# Nanobody changes against PTS lactose/cellobiose transporter subunit IIA

The target is PTS lactose/cellobiose transporter subunit IIA from Gammaproteobacteria.

Target sequence: MDNSEMEGLLIELITNAGEARSCAMQALYTARENKWQEVDECLRQAKQAVREAHKIQTRLIGMDEGEGKVKVTLITVHAQDHLMNALLCLDLAEEIIVLRKEIAVSQ

Starting nanobody, numbered sequentially: QVQLAESGGGLVQPGGSLRLSCSASGGFDGIEDMGWYRQAPGKQRELVASIRLIYDSSTNYADSVKGRFTISRDNVEKRVYLEMNNLKPEDTAVYYCNAEGRFDEYWGQGTQVTVSS

Co-folded model of the target and the binder:
Amino acid sequence: MDNSEMEGLLIELITNAGEARSCAMQALYTARENKWQEVDECLRQAKQAVREAHKIQTRLIGMDEGEGKVKVTLITVHAQDHLMNALLCLDLAEEIIVLRKEIAVSQ
Amino acid sequence: QVQLAESGGGLVQPGGSLRLSCSASGGFDGIEDMGWYRQAPGKQRELVASIRLIYDSSTNYADSVKGRFTISRDNVEKRVYLEMNNLKPEDTAVYYCNAEGRFDEYWGQGTQVTVSS
């Protein structure tokens, strides 16, 4: 894989991770208004973006073959940071949404 | 690896009912959401109903099926069902079971539902 192809994959990974995080945060904002069907749609979109980003990560891991064949640079680390942040954000958003549903029912 | 098995499709008259069933080989472990999509000839596949398998079991329905279709799960049998009532000719489609894990998505092979007068 040449540098141009590598940069394209990393940008796509960052883009999908960013979308996942953005959709997870939008689900949280929407939950403040008790619009639960819209919350579920936001979460679905976030999960789909996570899957797209993970496909790219899996491709990179496959190309590395466990032998360091994929050169690690600052942009590579940056892309992984975006994915990890998106995953954590989605996990926490789901927990907070459950809590908000319980609060809404008790009011 | 999760494999989905669908059953319950068939031919039914307008106003009739069908119950679709979907089971996941390997159980529900790691699966966070399941749902049903349908595709009529010449149309794009569309979400019919979904159910969240973790946390609160929230459900979501397409506007065209609200009040007529019900999605549910059976934790004992590890199955997801779609109860379809008051069926209309426009419900005619191939219905696909879908399962989503954290990083993976799975599809069944589809079951035909035909609503014909």
């Amino acid at each position: 894989m040449d540098n141009s192809e590598m940069e394209g994959l990393l940008i796509e990974l960052i883009t999908n991770a960013g979308e996942a995080r953005s959709c997870a945060m939008q689900a949280l904002y929407t939950a403040r208004e008790n619009k639960w069907q819209e919350v579920d749609e936001c979460l679905r979109q976030a999960k789909q973006a996570v899957r797209e980003a993970h496909k790219i990560q899996t491709r990179l891991i496959g190309m590395d073959e466990g032998e360091g064949k994929v050169k690690v640079t600052l942009i590579t680390v940056h892309a992984q940071d975006h994915l990890m942040n998106a995953l954590l954000c989605l996990d926490l958003a789901e927990e907070i949404i459950v809590l908000r549903k319980e609060i809404a029912v008790s009011q | 690896q999760v494999q989905l098995a669908e059953s319950g499709g068939g031919l039914v008259q307008p106003g009739g009912s069908l119950r679709l069933s979907c089971s996941a080989s390997g159980g529900f472990d790691g699966i966070e959401d399941m749902g049903w999509y349908r595709q009529a000839p010449g149309k794009q596949r569309e979400l019919v109903a979904s159910i969240r398998l973790i946390y609160d079991s929230s459900t979501n329905y397409a506007d065209s099926v609200k009040g007529r279709f019900t999605i549910s799960r059976d934790n004992v049998e590890k199955r997801v069902y779609l109860e379809m009532n008051n069926l209309k000719p426009e419900d005619t489609a191939v219905y696909y079971c879908n399962a989503e894990g954290r990083f993976d998505e799975y599809w069944g092979q589809g079951t035909q539902v035909t609503v014909s007068s």

Every structure and effect described here is a computed prediction, not a measurement.

## CDR1 and CDR2 against the target's helices

The binder's Asp33, in CDR1, forms a salt bridge with target Lys47. What does Asp33Glu do?

Result: The change is expected to hurt, and the mutant has no reliable placement on the target. The charge is the same, so the longer side chain probably fits less well.

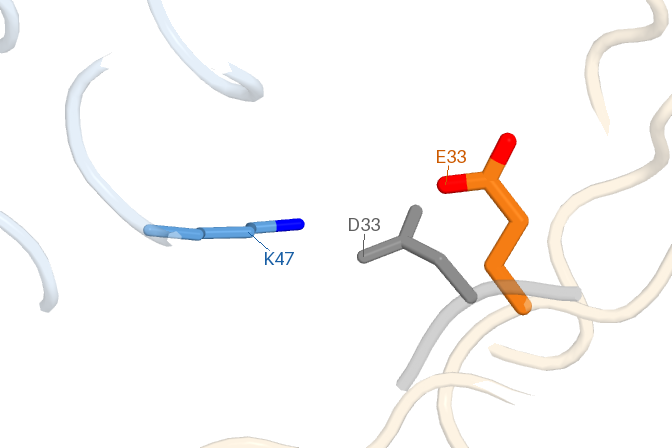
Asp33Glu beside target Lys47, with the old side chain in gray, the new one in orange and target residues in blue. These views use one predicted model apiece and draw its polar contacts as dashes; the text follows the consensus of the predictions, so the two can differ.

In CDR2, Arg52 pairs with target Glu94 but lies near the like charge of target Lys101. How does Arg52Met fare?

Result: It underperforms in silico, with no dependable binding geometry. Methionine cannot form the salt bridge, which seems to matter more than any repulsion it relieves.

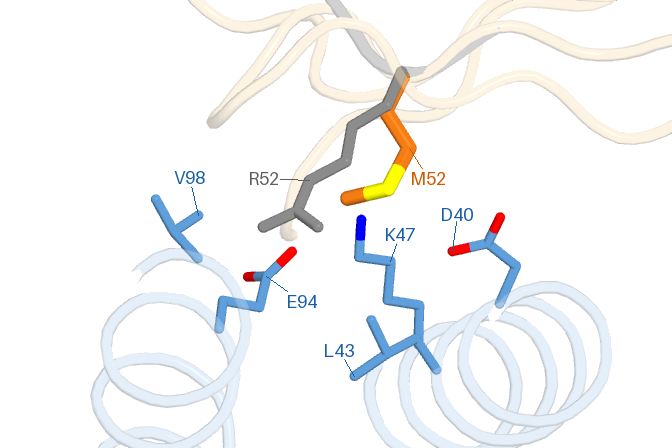
Arg52Met, overlaid on the earlier design's pose, with target Lys47 and Glu94 among the residues shown.

Tyr55, also in CDR2, rests against target Glu94, Glu95 and Val98 and hydrogen-bonds to Glu95. What follows from Tyr55Arg?

Result: The modelled interface improves, and this mutant becomes the incumbent, the design to beat. Arginine keeps the packing and forms salt bridges with target Asp91, Glu94 and Glu95. A positive charge likely suits this acidic patch better than a neutral ring.

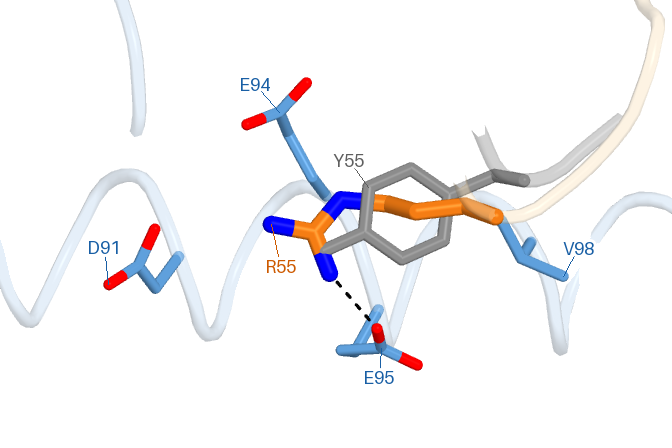
Tyr55Arg with target Asp91, Glu94, Glu95 and Val98.

Asp29 in CDR1 makes no lasting contact with the target. Does Asp29Ser matter?

Result: It is predicted to be tolerated, with essentially no effect, and the incumbent stays. Serine makes no lasting contact either.

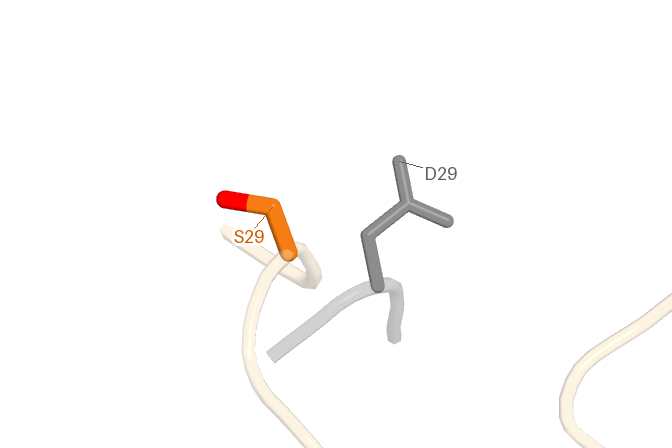
Asp29Ser, with no target residue near enough to draw.

In the incumbent, Asp56 of CDR2 only grazes target Val98 and Lys101. What happens with Asp56His?

Result: The calculation disfavors it and cannot place the mutant with confidence. The old residue's faint contacts do not explain why.

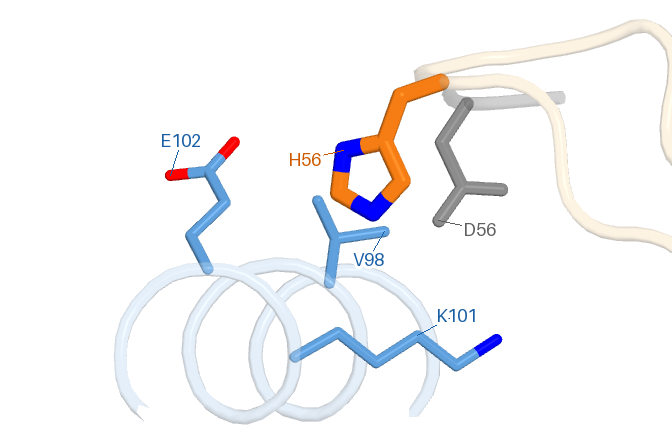
Asp56His, overlaid on the earlier design's pose, near target Val98, Lys101 and Glu102.

The binder's Ile31 and Ser57 have no persistent target contacts, Asp33 pairs with target Lys47, and Arg55 engages the acidic patch. How does Ile31Phe + Asp33Glu + Arg55Tyr + Ser57Gly compare?

Result: The modelled interface deteriorates, and no convincing pose emerges. The mutant repeats one unfavorable change and reverses a favorable one. Either could contribute, but the four effects cannot be separated.

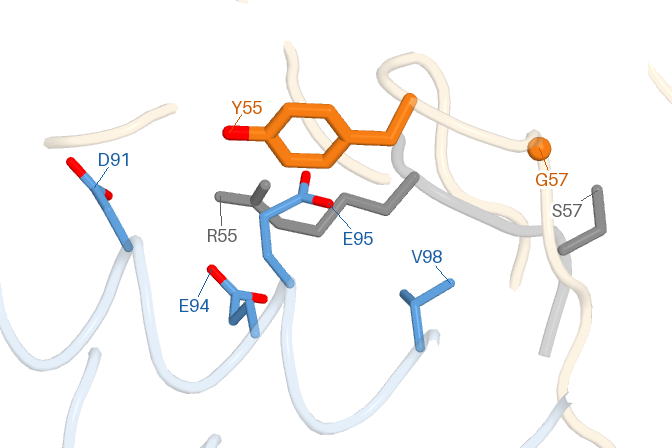
Arg55Tyr and Ser57Gly with target Asp91, Glu94, Glu95 and Val98.

The binder's Asp56 still just brushes target Val98 and Lys101. What does Asp56Trp do?

Result: It outperforms in silico and becomes the incumbent. Tryptophan lies against target Leu43, Glu94, Ile97, Val98 and Lys101 and hydrogen-bonds to Asp40. Its large double ring probably covers a partly hydrophobic surface that aspartate and histidine cannot span.

Other contacts shift too. The binder's Glu32 gains a salt bridge with target Lys47, Asn60 meets target Arg44, and Ser58 moves its hydrogen bond from target Lys101 to Asp40. The binder's Arg52 is no longer near target Lys101, and Arg55 loses its bridge to target Asp91.

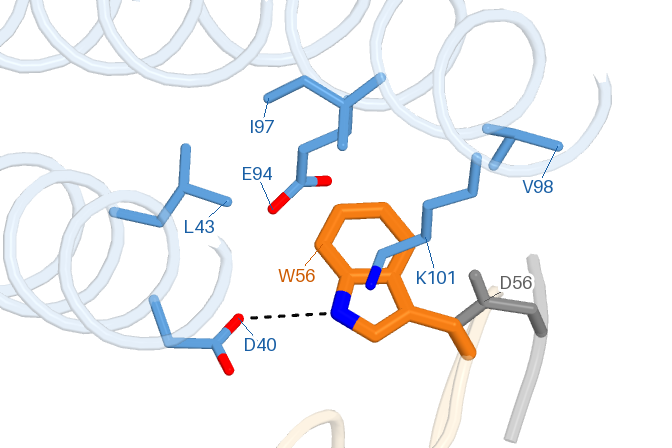
Asp56Trp with target Asp40, Leu43, Glu94, Ile97, Val98 and Lys101.

## The acidic patch and its neighbors

In CDR3, Arg102 lies against target Leu90 and forms salt bridges with Asp91 and Glu94. What is the effect of Arg102Gln?

Result: This change is predicted to be damaging. Glutamine only skims target Val50, Arg51, Leu87 and Asp91. Being shorter and neutral, it presumably cannot replace the two charge pairs.

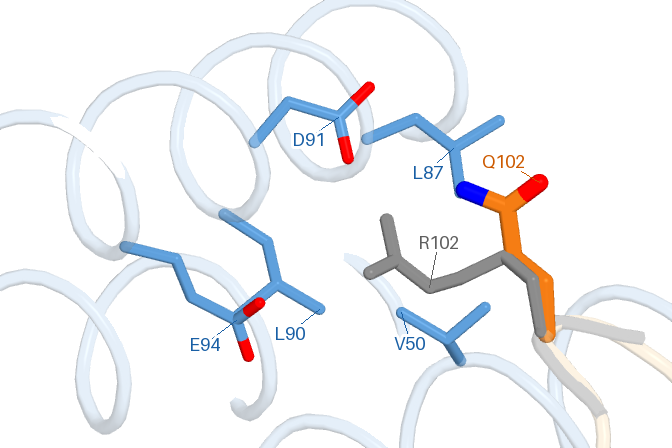
Arg102Gln with target Val50, Leu87, Leu90, Asp91 and Glu94.

The binder's Asp29 and Ser50 lack steady contacts, and Gly101 grazes target Arg51. Its Arg55 packs against target Glu94, Glu95 and Val98, bridging to both glutamates. How does Asp29Lys + Ser50Asn + Arg55Lys + Gly101Glu fare?

Result: The calculation favors the combination, and all four changes are carried forward. Lys29 stays clear of the target, Asn50 reaches target Arg44, Lys55 keeps both salt bridges with less packing, and Glu101 grazes target Arg51. Elsewhere, the binder's Asn60 leaves target Arg44, and Arg102 comes near the like charge of target Lys47. This mutant alone cannot show which change helps.

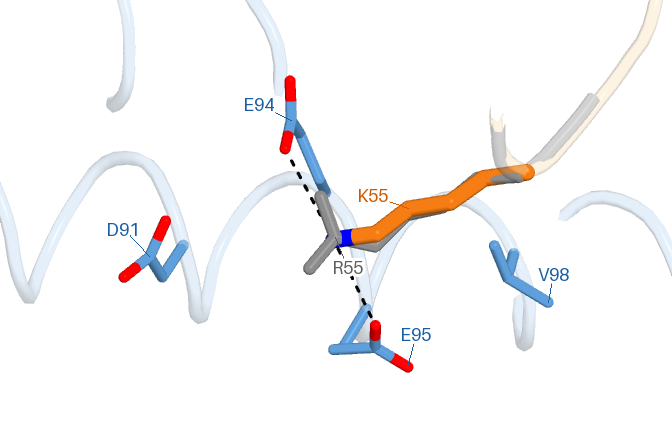
Arg55Lys with target Asp91, Glu94, Glu95 and Val98.

Ile54 in CDR2 makes only glancing contact with target Lys47. What comes of Ile54Tyr?

Result: It is predicted to be advantageous and joins the incumbent. Tyrosine settles against target Glu94, while the binder's Lys55 gives up its bridge to that residue and Arg102 is no longer close to target Lys47. The added packing and reduced repulsion may outweigh the lost bridge.

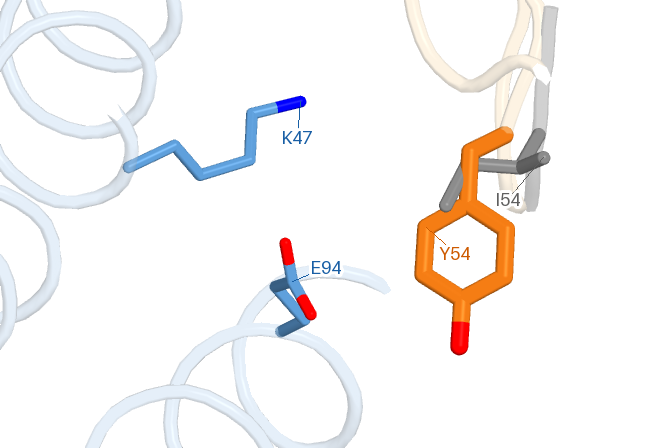
Ile54Tyr with target Lys47 and Glu94.

## Around target Arg44 and Lys47

The binder's Asp33 now rests against target Arg44 as well as pairing with Lys47. How does Asp33Glu do in this setting?

Result: The mutant underperforms in silico. Glutamate forms a salt bridge with target Arg44 and loses the one with Lys47. The shorter aspartate appears better placed to engage both.

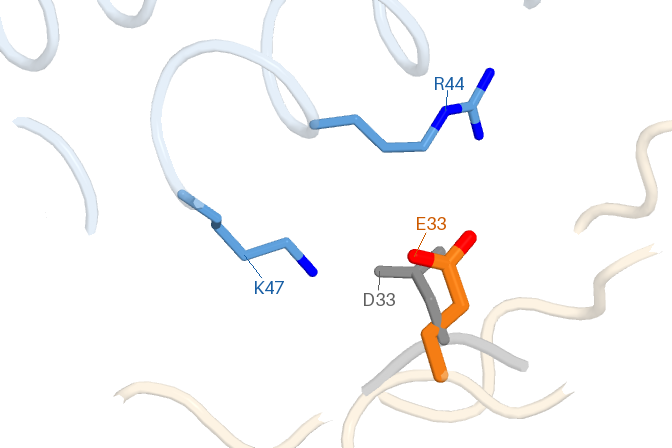
Asp33Glu with target Arg44 and Lys47.

Asn50 in CDR2 packs against target Arg44. What happens on reverting it with Asn50Ser?

Result: The reversal is expected to hurt. Serine hardly reaches the arginine, suggesting that asparagine's extra length is useful and may have contributed to the earlier combined gain.

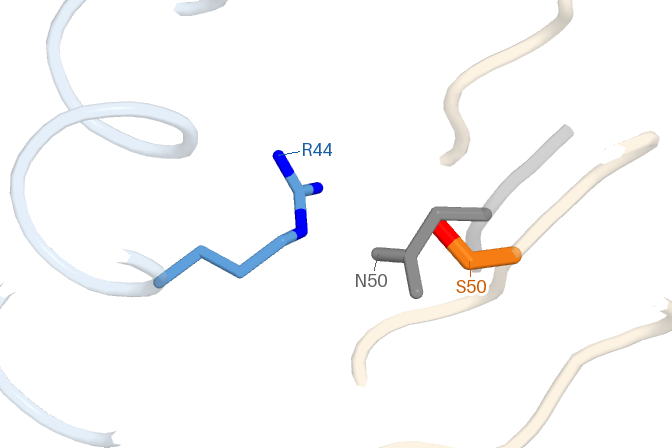
Asn50Ser beside target Arg44.

The binder's Arg52 bridges to target Glu94 and now sits near the positive charge of target Lys47. How does Arg52Asn compare?

Result: The modelled interface deteriorates sharply, leaving no trustworthy pose. As with methionine, the likely cost is the loss of a positive charge that reaches target Glu94.

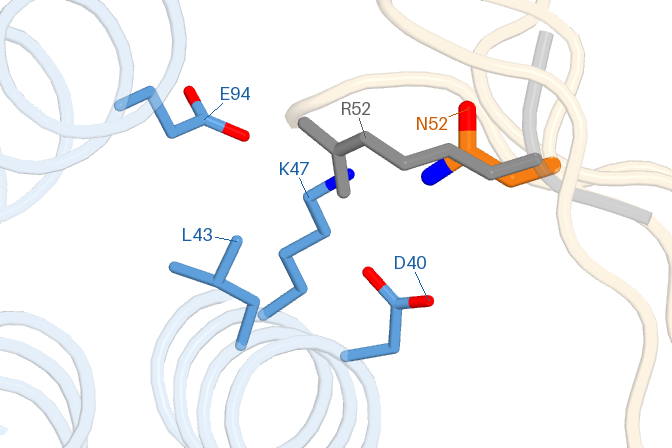
Arg52Asn with target Asp40, Leu43, Lys47 and Glu94.

## CDR3 and the wider interface

Phe103 in CDR3 nestles against target Val50, His54 and Leu87. What does Phe103Ser do?

Result: It is strongly disfavored by the calculation. Serine still touches target His54, with a backbone hydrogen bond, but loses Val50 and Leu87. A small polar residue probably leaves this hydrophobic patch uncovered.

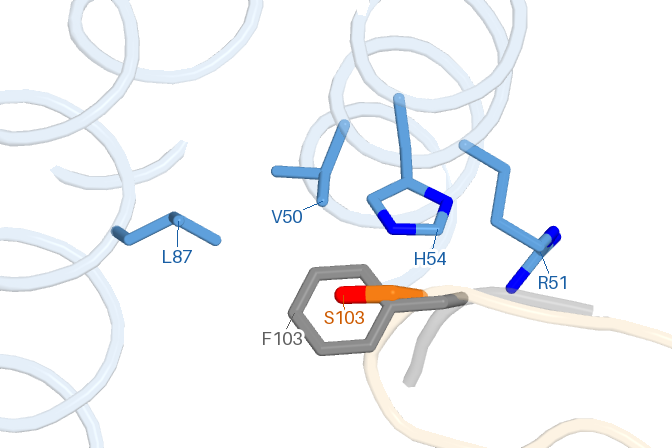
Phe103Ser with target Val50, Arg51, His54 and Leu87.

Glu105 in CDR3 lies along target Arg51 and forms a salt bridge with it. What follows from Glu105Tyr?

Result: The change is predicted to be damaging. Tyrosine packs against target Arg51 and Lys55 and hydrogen-bonds to the latter. These contacts apparently do not make up for the charge pair.

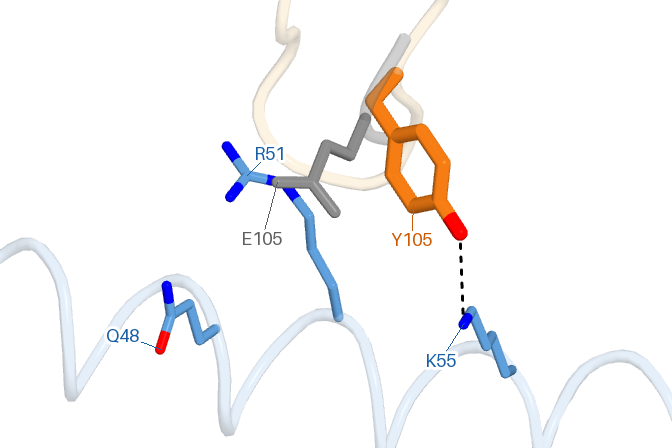
Glu105Tyr with target Gln48, Arg51 and Lys55.

The binder's Arg102 retains its contacts with target Leu90, Asp91 and Glu94. How does Arg102Val fare?

Result: It underperforms badly in silico, and its position on the target is uncertain. Valine lacks the charge, as glutamine does, and is shorter still, which may explain the larger loss.

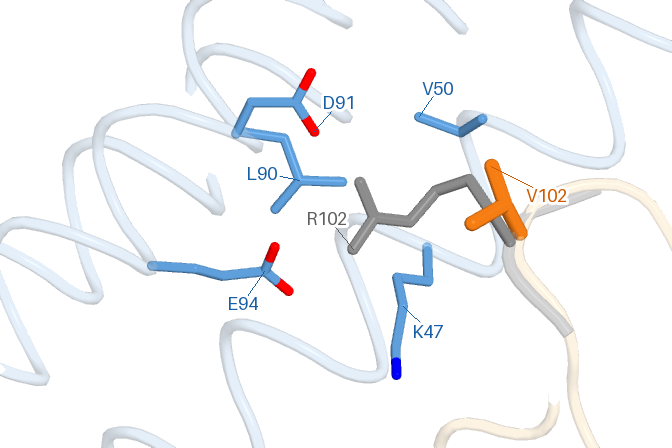
Arg102Val, overlaid on the earlier design's pose, with target Leu90, Asp91 and Glu94 among the residues shown.

The binder's Asp33 and Asn50 meet target Arg44, with Asp33 also bridging to Lys47. Its Trp56 covers the surface around target Ile97, and Glu101 has a backbone hydrogen bond with target Arg51. What does Asp33Glu + Asn50Ser + Trp56Asp + Glu101Ala do?

Result: The combination is expected to hurt greatly and yields no reliable pose. Two of these changes were unfavorable alone, and another removes the beneficial tryptophan. Their shares are unknown, as is the effect of Glu101Ala.

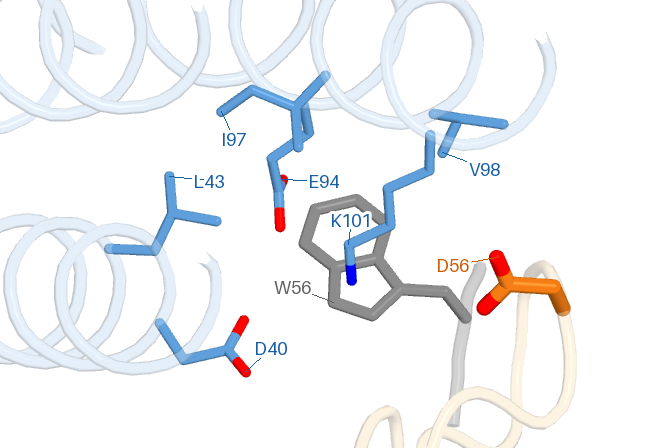
Trp56Asp with target Asp40, Leu43, Glu94, Ile97, Val98 and Lys101.

## What the target wants from a binder

The best design carries Asp29Lys + Ser50Asn + Ile54Tyr + Tyr55Lys + Asp56Trp + Gly101Glu. The calculation favors it by a wide margin over the start and models its interface with confidence.

Final sequence: QVQLAESGGGLVQPGGSLRLSCSASGGFKGIEDMGWYRQAPGKQRELVANIRLYKWSSTNYADSVKGRFTISRDNVEKRVYLEMNNLKPEDTAVYYCNAEERFDEYWGQGTQVTVSS

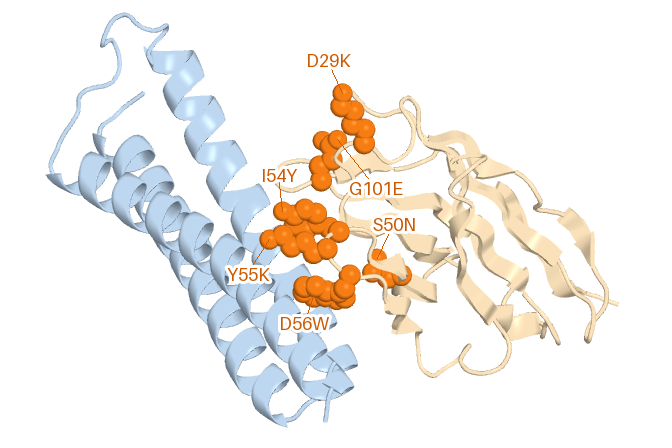
The whole final complex, with the target in pale blue, the binder in pale orange and side chains that differ from the start as orange spheres.

The predictions favor long, positive side chains facing the target's acidic patch: Arg52 for Glu94, Arg102 for Asp91 and Glu94, and arginine or lysine at binder position 55 for Glu95. The target's basic residues are best met by the binder's Asp33 at Lys47, Asn50 at Arg44 and Glu105 at Arg51. The binder's Glu32 and Glu100 also pair with target Lys47 and Arg51, respectively, though neither is tested.

Aromatic side chains are favored at three binder positions. Phe103 covers target Val50, His54 and Leu87, Trp56 spans target Leu43, Ile97 and Val98, and Tyr54 rests on target Glu94. Binder position 29 makes no steady contact and appears permissive.

The predictions argue against neutralizing the binder's Arg52, Arg102 or Glu105, shrinking Asn50, Trp56 or Phe103, and lengthening Asp33, even with its charge preserved.